How does a binder hold on to a mostly helical surface where greasy leucines lie close to acidic and basic side chains? It has to cover the hydrocarbon without stranding a charge. Our target is a MarR-type helix-turn-helix protein from an unclassified Rhodococcus, and our binder is a nanobody. All structures and outcomes here come from computation, and none from experiment.

The target: MTQYTVLLTLSDVPDMSGAQLARSCGVTQQSMAGVLNGLHRKRLIARQQSDTHGRVVLSNITSEGSLVLGRALIDVERVERTLAGSFTPEEHAAFCDFLVRTSAVFTGDALD

The starting nanobody: QVQLVESGGGLVQAGDSLRLSCAASGRTFSVHVMGWFRQALGKEREFVAVILYSGGSTYYTDSVKGRFTISRDNAKNTVYLQMNSLKPEDTAVYYCARRGPFAPLGGFGPENYHYWGQGTQVTVSS

A model of the two together, with the target as the first chain:
Amino acid sequence: MTQYTVLLTLSDVPDMSGAQLARSCGVTQQSMAGVLNGLHRKRLIARQQSDTHGRVVLSNITSEGSLVLGRALIDVERVERTLAGSFTPEEHAAFCDFLVRTSAVFTGDALD
Amino acid sequence: QVQLVESGGGLVQAGDSLRLSCAASGRTFSVHVMGWFRQALGKEREFVAVILYSGGSTYYTDSVKGRFTISRDNAKNTVYLQMNSLKPEDTAVYYCARRGPFAPLGGFGPENYHYWGQGTQVTVSS
């Protein structure tokens, strides 16, 4: 599971808990916690306590996260143009993940 | 909550041009694929045009190629549909829509779109 998949999920659905994100992405909460910590340290997401459930921490994509995601999606756009309609949802997610990880935009932002 | 509001529909004569606008709310507009659909009376909703994230990649249904142009202004959270050389068969309610983030690239059908506007009527008289 990658930081790209989390940012993309949060771009569509705001105010998600670590448990909701883990379930949505099909990974353990422990794996998700590591990904979320990395994204938060880079300021690509913000975390806040839920007004409704005082102990639950909710994540949202930041303006910086949206910009980083947008740059990665330019590379995805090029590949999508070539491969229209050929992939299962799982193959599409894996392929987009590969492109993001090789992208200078995400690769540069992922390293400190 | 994402809201999509179309405008610019109306009654025109065959051969006329019309420009539709779709104002989107929300902070993440630029990372979403946007599309236009239409539904003629008694028919199913059909794909018209789609525009990817940067605005540089667009796709159209065959019946509108060369006549319609989709564009976007990410700074204004707005998608446009320029419709030239309108024909009576273009008469329909036109809907702006936002694609889900994990939809297959070639999935242009309405089942891949999570958010929809209320629609704007375009009527082309002969």

Numbering is sequential along each chain, with no antibody scheme. Mutations are always in the nanobody, within its CDR loops, and each round is compared with the parent, the best design so far.

## Round 1: Position 52

We begin with Leu52 to Met, in CDR2, where leucine rests against the target's Glu77. Compared with the parent, predicted affinity is essentially unchanged. Methionine only grazes Glu77, and neighboring contacts shuffle, with binder Arg99 losing its salt bridge to target Glu80. Neither contact seems decisive, and we keep the parent.

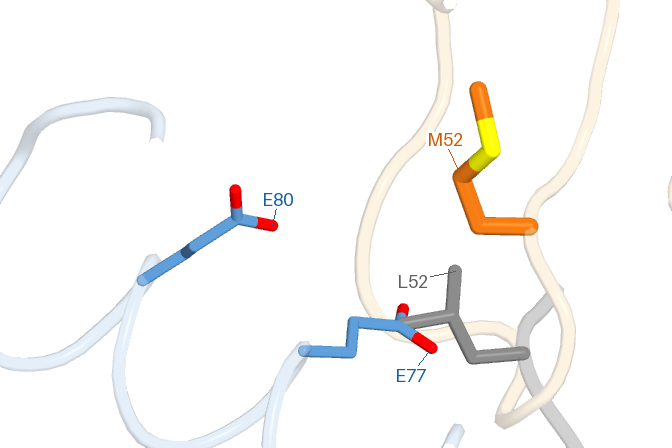
Leu52 to Met near Glu77 and Glu80, with the old side chain gray, the new one orange and target residues blue. In every panel, a dashed line is a polar contact in that particular model; the discussion ignores those that don't recur across predictions.

## Round 2: Positions 59, 98 and 106

Now take Tyr59 to Phe, Arg98 to Thr and Gly106 to Thr. Arg98 forms a salt bridge with target Asp12, while Tyr59 brushes target Arg81, and Gly106 skims Ala84 and Gly85. The complex is predicted to form less readily, and has no reliable model. The missing positive charge is a suspect, but we cannot separate the mutations.

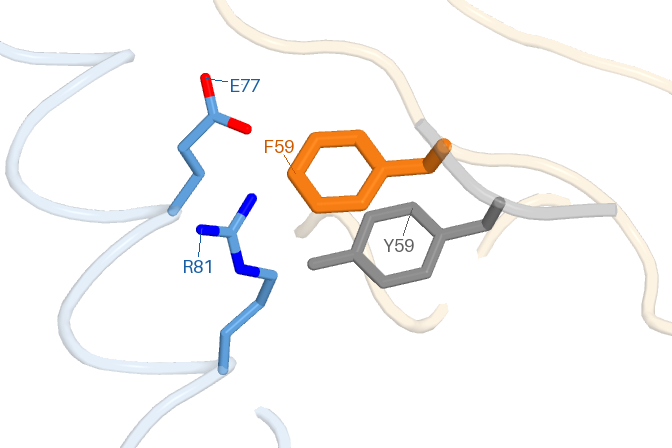
Tyr59 to Phe, with target Glu77 and Arg81.

## Round 3: Position 101

Pro101 to Trp replaces a CDR3 residue nestled against target Leu8 and Asp12. This impairs predicted binding, leaving the nanobody's placement uncertain. Perhaps the indole is too large, or the loop needs proline's rigidity.

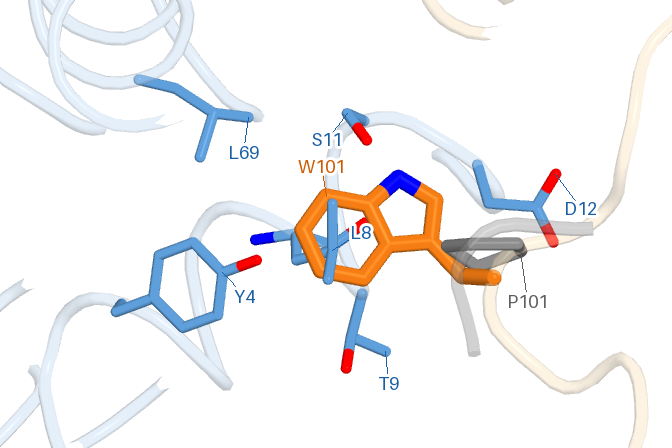
Pro101 to Trp, overlaid on the parent's pose near target Leu8, Ser11 and Asp12.

## Round 4: Position 114

His114, in CDR3, just reaches target Asp12, and we change it to Asp. The variant shows poorer predicted binding, with no dependable pose. Two carboxylates side by side would repel, which may explain it.

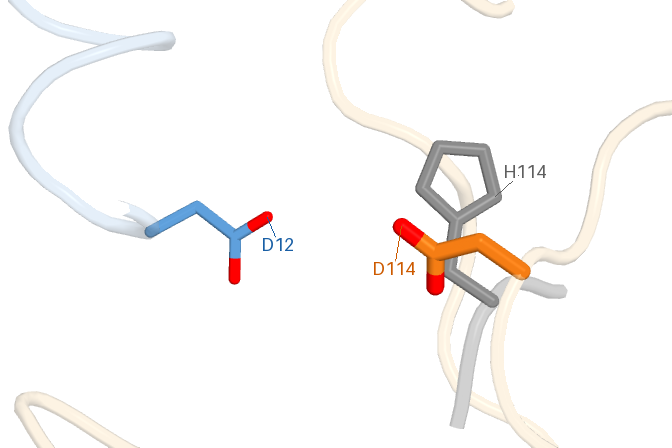
His114 to Asp, with target Asp12.

## Round 5: Positions 27, 31 and 57

Next come Arg27 to Leu, Val31 to Phe and Ser57 to Leu. On the target, Arg27 grazes Ile61 and Ser66, Val31 leans on Leu69 and Leu73, and Ser57 hydrogen-bonds to Glu77 and Arg81. Against the parent, this binder loses predicted affinity, and its pose is unresolved. Leucine lacks serine's hydroxyl, though any of the three could be responsible.

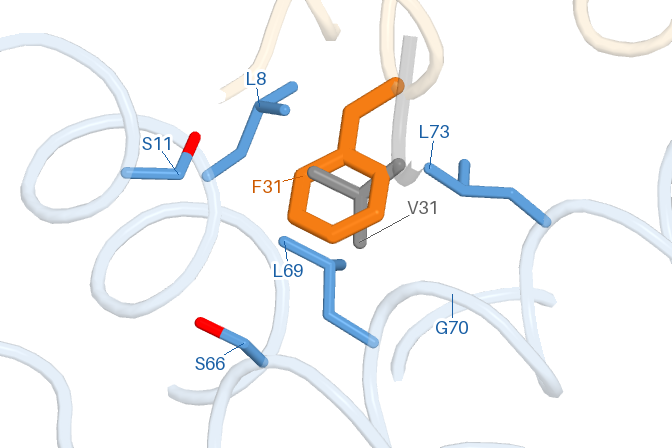
Val31 to Phe, among target Ser11, Leu69 and Leu73.

## Round 6: Position 31

Consider Val31 to Lys alone, where CDR1 meets target Leu69 and Leu73. The complex is expected to form less readily, and no trustworthy structure emerges. Leucines offer a charge nothing in return for the water it sheds, a plausible cost here.

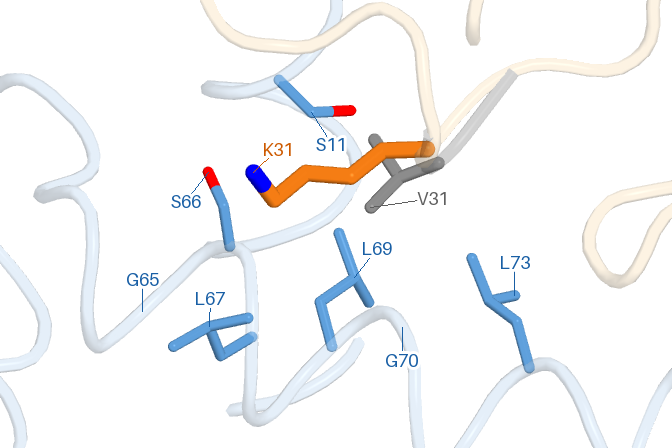
Val31 to Lys, overlaid on the parent's pose near target Leu69 and Leu73.

## Round 7: Positions 53, 102 and 103

Here we have Tyr53 to Phe, Phe102 to Tyr and Ala103 to Ile. Tyr53 lies against target Leu73 and Glu77, Phe102 against Thr5 and Leu8, and Ala103 only brushes His92. Together they weaken predicted binding. Without a credible pose, the contacts cannot tell us why.

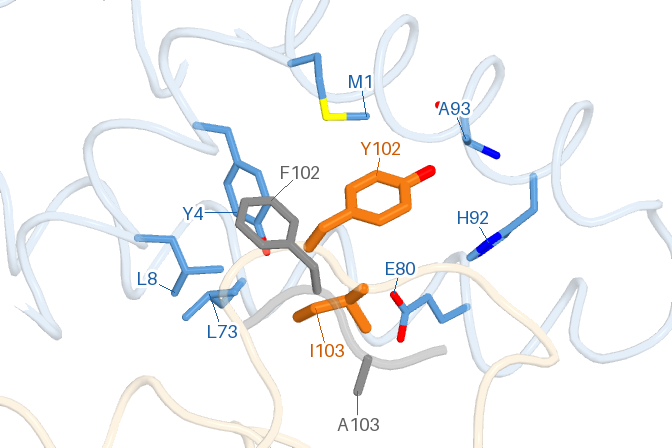
Phe102 to Tyr and Ala103 to Ile, near target Leu8, Leu73 and His92.

## Round 8: Position 54

Ser54 to Asp alters a CDR2 residue that hydrogen-bonds to target Glu77 through both backbone and side chain. The variant binds more poorly in the prediction, with no settled orientation. Trading a hydroxyl donor for a negative charge probably turns attraction into repulsion.

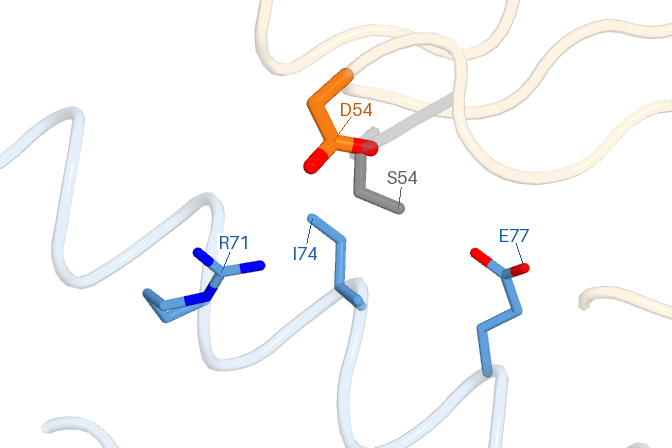
Ser54 to Asp, with target Arg71, Ile74 and Glu77.

## Round 9: Positions 27, 32 and 99

Now try Arg27 to Lys, His32 to Asn and Arg99 to Val. Arg27 is peripheral, His32 contacts target Asp12 and hydrogen-bonds to the Ser11 backbone, and Arg99 pairs with target Glu80. Relative to the parent, computed affinity falls, and the pose is doubtful. Polar contacts at either end of the site are at stake, but we cannot assign blame.

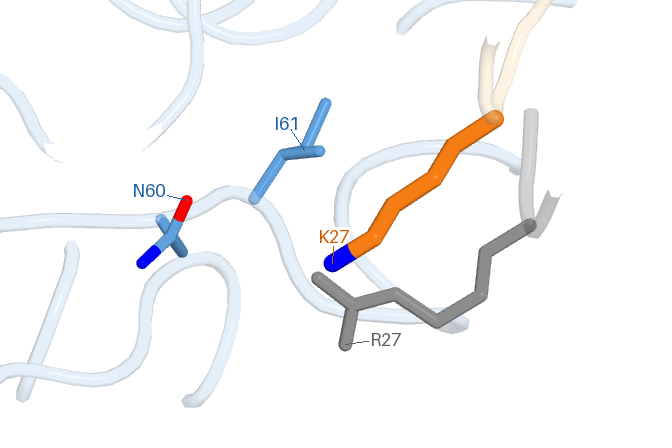
Arg27 to Lys, with target Asn60 and Ile61.

## Round 10: Position 105

Leu105, in CDR3, rests against target Glu80, and becomes Arg. The complex is predicted to form far more readily. Arg105 takes over the Glu80 salt bridge from binder Arg99. Elsewhere, binder His114 gains a hydrogen bond to target Asp12, while binder Ser57 loses its bond to Arg81. A positive charge apparently suits this carboxylate much better than hydrocarbon does. This is our new parent.

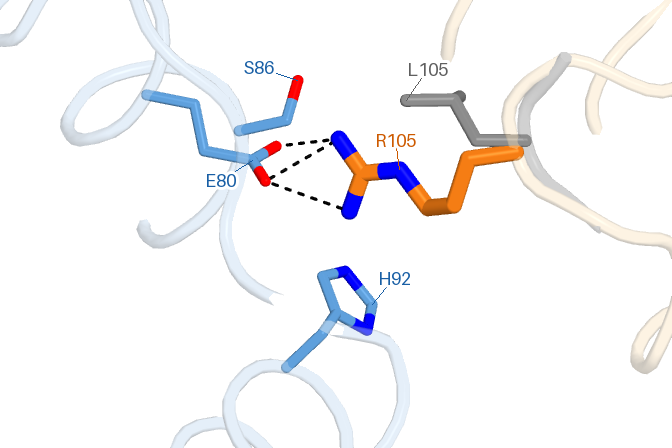
Leu105 to Arg near target Glu80 and His92, with the old binder overlaid on the new pose.

## Round 11: Position 53

Tyr53 to Trp enlarges a ring that touches target Leu73, on a residue whose backbone bonds to Glu77. This severely impairs predicted binding, and no reliable pose remains. The indole may fit badly in this particular parent, though the contacts give no explanation.

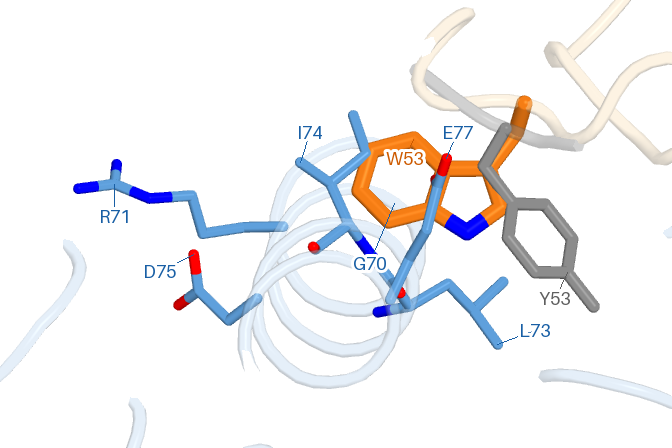
Tyr53 to Trp, overlaid on the parent's pose near target Leu73, Ile74 and Glu77.

## Round 12: Position 105

Arg105, now paired with target Glu80, changes to Ser. The variant shows much poorer predicted binding and cannot be placed with confidence. Serine, like leucine, is uncharged, so arginine's charge and reach probably matter.

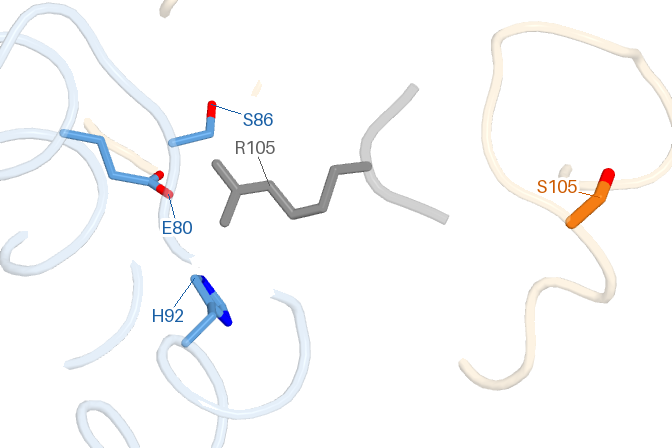
Arg105 to Ser, overlaid on the parent's pose near target Glu80 and His92.

## Round 13: Position 56

Gly56 to Glu adds a side chain where CDR2 offers only a backbone hydrogen bond to target Arg81. Compared with the parent, this binder gains predicted affinity. Glu56 keeps that bond and forms salt bridges with target Arg78 and Arg81. The acid likely helps because it faces a basic patch, whereas those at 54 and 114 faced other acids. We carry it forward.

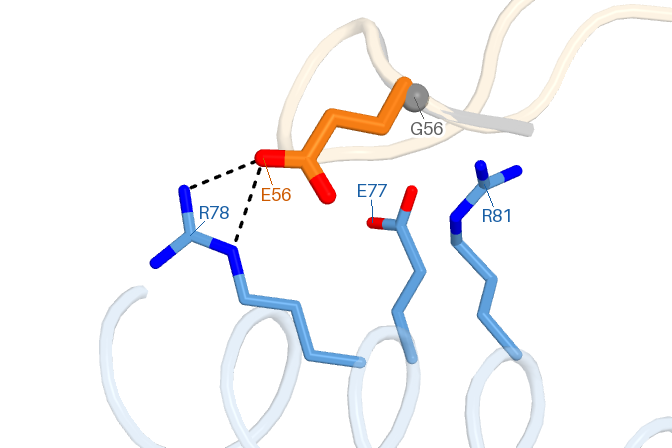
Gly56 to Glu, with target Glu77, Arg78 and Arg81.

## Round 14: Positions 53, 100 and 102

We combine Tyr53 to Trp, Gly100 to Asn and Phe102 to Arg. Tyr53 meets target Leu73 and Glu77, Gly100 has no steady partner, and Phe102 touches target Thr5 and Leu8. The modelled complex forms more readily. Trp53 lies against both Leu73 and Glu77, Asn100 grazes target Asp12, and Arg102 trades its predecessor's packing for a hydrogen bond to target Thr9.

Remember that Trp53 alone fared badly. Its effect seems to depend on context, which now includes Glu56 too, so no single mutation earns the credit. All three enter the parent.

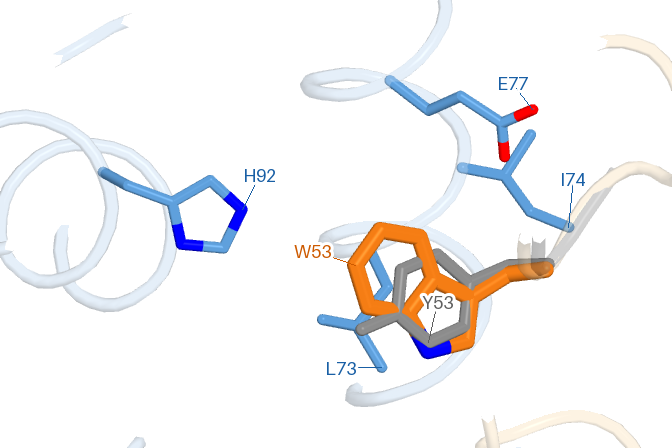
Tyr53 to Trp, with target Leu73, Ile74 and Glu77.

## Round 15: Positions 32, 98 and 101

Take His32 to Asn, Arg98 to Ser and Pro101 to Tyr. On the target, His32 touches Ser11, Arg98 bonds to Asp12's side chain and backbone, and Pro101 sits against Leu8 and Asp12. The set sharply reduces predicted binding and leaves no convincing pose. All three alter one small patch, perhaps dismantling its grip together.

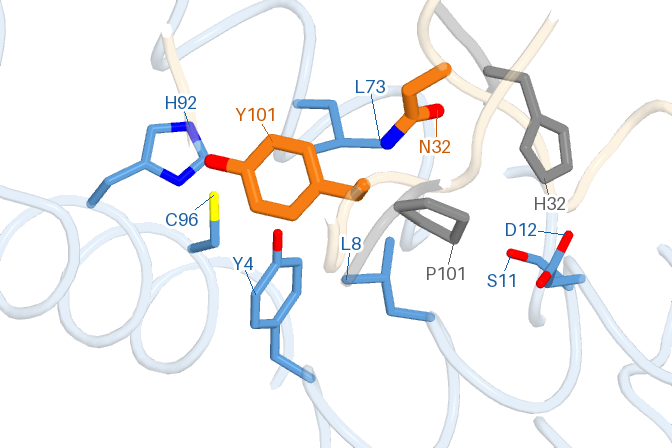
Pro101 to Tyr and His32 to Asn, overlaid on the parent's pose near target Leu8, Ser11 and Asp12.

## Round 16: Position 104

Pro104 to Ser changes a CDR3 residue with no lasting target contact. The variant's predicted binding is far poorer. Ser104 reaches target Pro89, but the nanobody shifts, and its Arg98 loses the hydrogen bond to the Asp12 backbone. Proline may serve by shaping the loop for its neighbors.

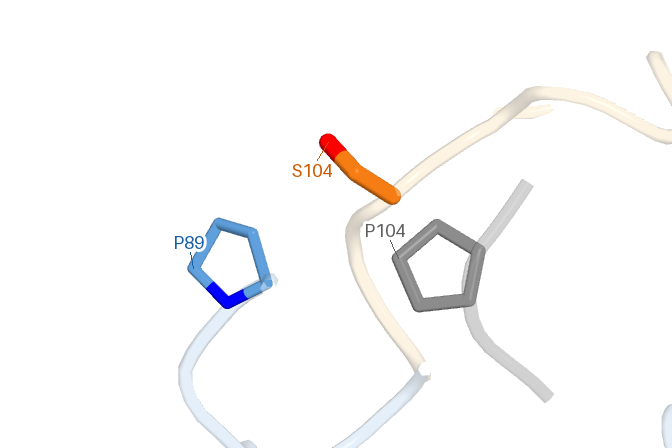
Pro104 to Ser near target Pro89, with the old binder overlaid on the new pose.

## Round 17: Position 31

Val31, resting on target Leu69, becomes Leu. Against the parent, predicted affinity is about the same. Leucine touches target Ser11 and Ser66 as well as Leu69, so a larger aliphatic group seems to fit without adding benefit. Valine stays.

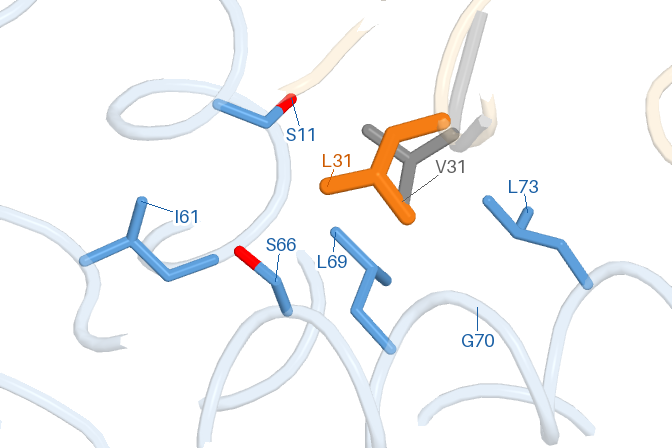
Val31 to Leu, with target Ser11, Ser66 and Leu69.

## Round 18: Positions 28, 98 and 101

Now come Thr28 to Val, Arg98 to Lys and Pro101 to Leu. Thr28 hydrogen-bonds to the target's Ser11 backbone, Arg98 holds Asp12, and Pro101 touches Leu8 and Asp12. The complex is expected to form far less readily. Lys98 keeps the salt bridge and Leu101 the packing, but Val28 moves to target Ser66, the pose shifts, and the hydrogen bonds to the Ser11 and Asp12 backbones vanish. Charge and bulk alone may not secure this patch, though no mutation is isolated.

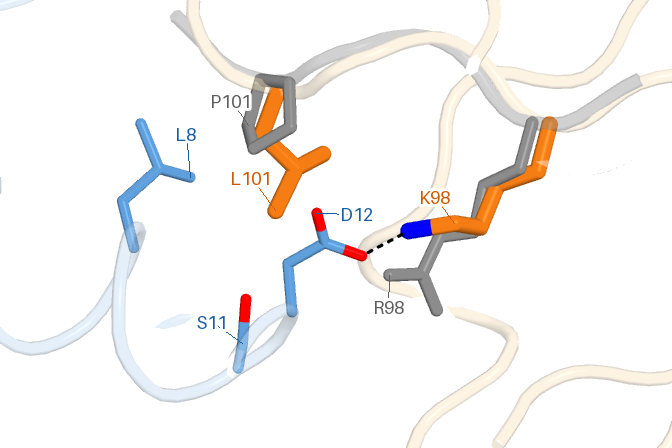
Pro101 to Leu and Arg98 to Lys, with target Leu8, Ser11 and Asp12.

## Round 19: Position 57

Ser57 to Pro replaces a residue whose backbone and hydroxyl both bond to target Glu77. This greatly impairs predicted binding, and the pose becomes uncertain. Proline has neither a hydroxyl nor an amide hydrogen to donate, which is the likely trouble.

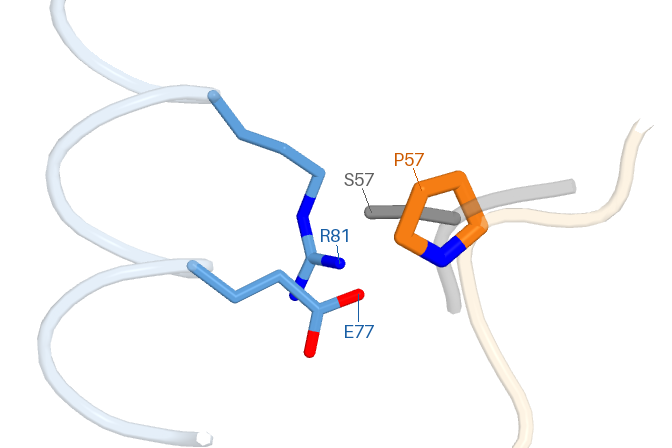
Ser57 to Pro, with target Glu77 and Arg81.

## What the target wants

The best design comes from round 14 and carries Tyr53 to Trp, Gly56 to Glu, Gly100 to Asn, Phe102 to Arg and Leu105 to Arg. It is predicted to bind far better than the start, with a confidently modelled interface.

Its sequence: QVQLVESGGGLVQAGDSLRLSCAASGRTFSVHVMGWFRQALGKEREFVAVILWSGESTYYTDSVKGRFTISRDNAKNTVYLQMNSLKPEDTAVYYCARRNPRAPRGGFGPENYHYWGQGTQVTVSS

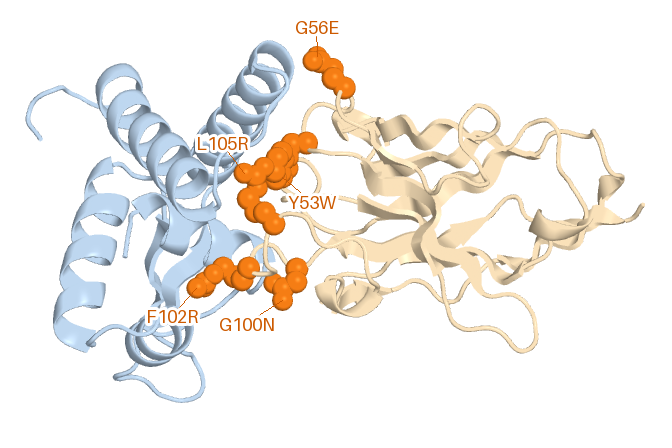
The final complex, with the target pale blue, the binder pale orange and side chains that differ from the start as orange spheres.

The predictions favor matching charge locally: arginine at binder position 105 for target Glu80, and glutamate at 56 for target Arg78 and Arg81. They favor keeping the small donors Ser54 and Ser57 around target Glu77. They also favor retaining Thr28, His32, Arg98 and His114 at target Ser11 and Asp12, although the first three were only changed in groups.

The target's leucines appear to suit valine or leucine at 31, proline at 101 and an aromatic ring at 53, with tryptophan favored only in the company of the other retained mutations. The predictions disfavor acids facing Asp12 or Glu77, lysine against the leucines, and replacing the CDR3 prolines, even Pro104, which makes no steady contact with the target.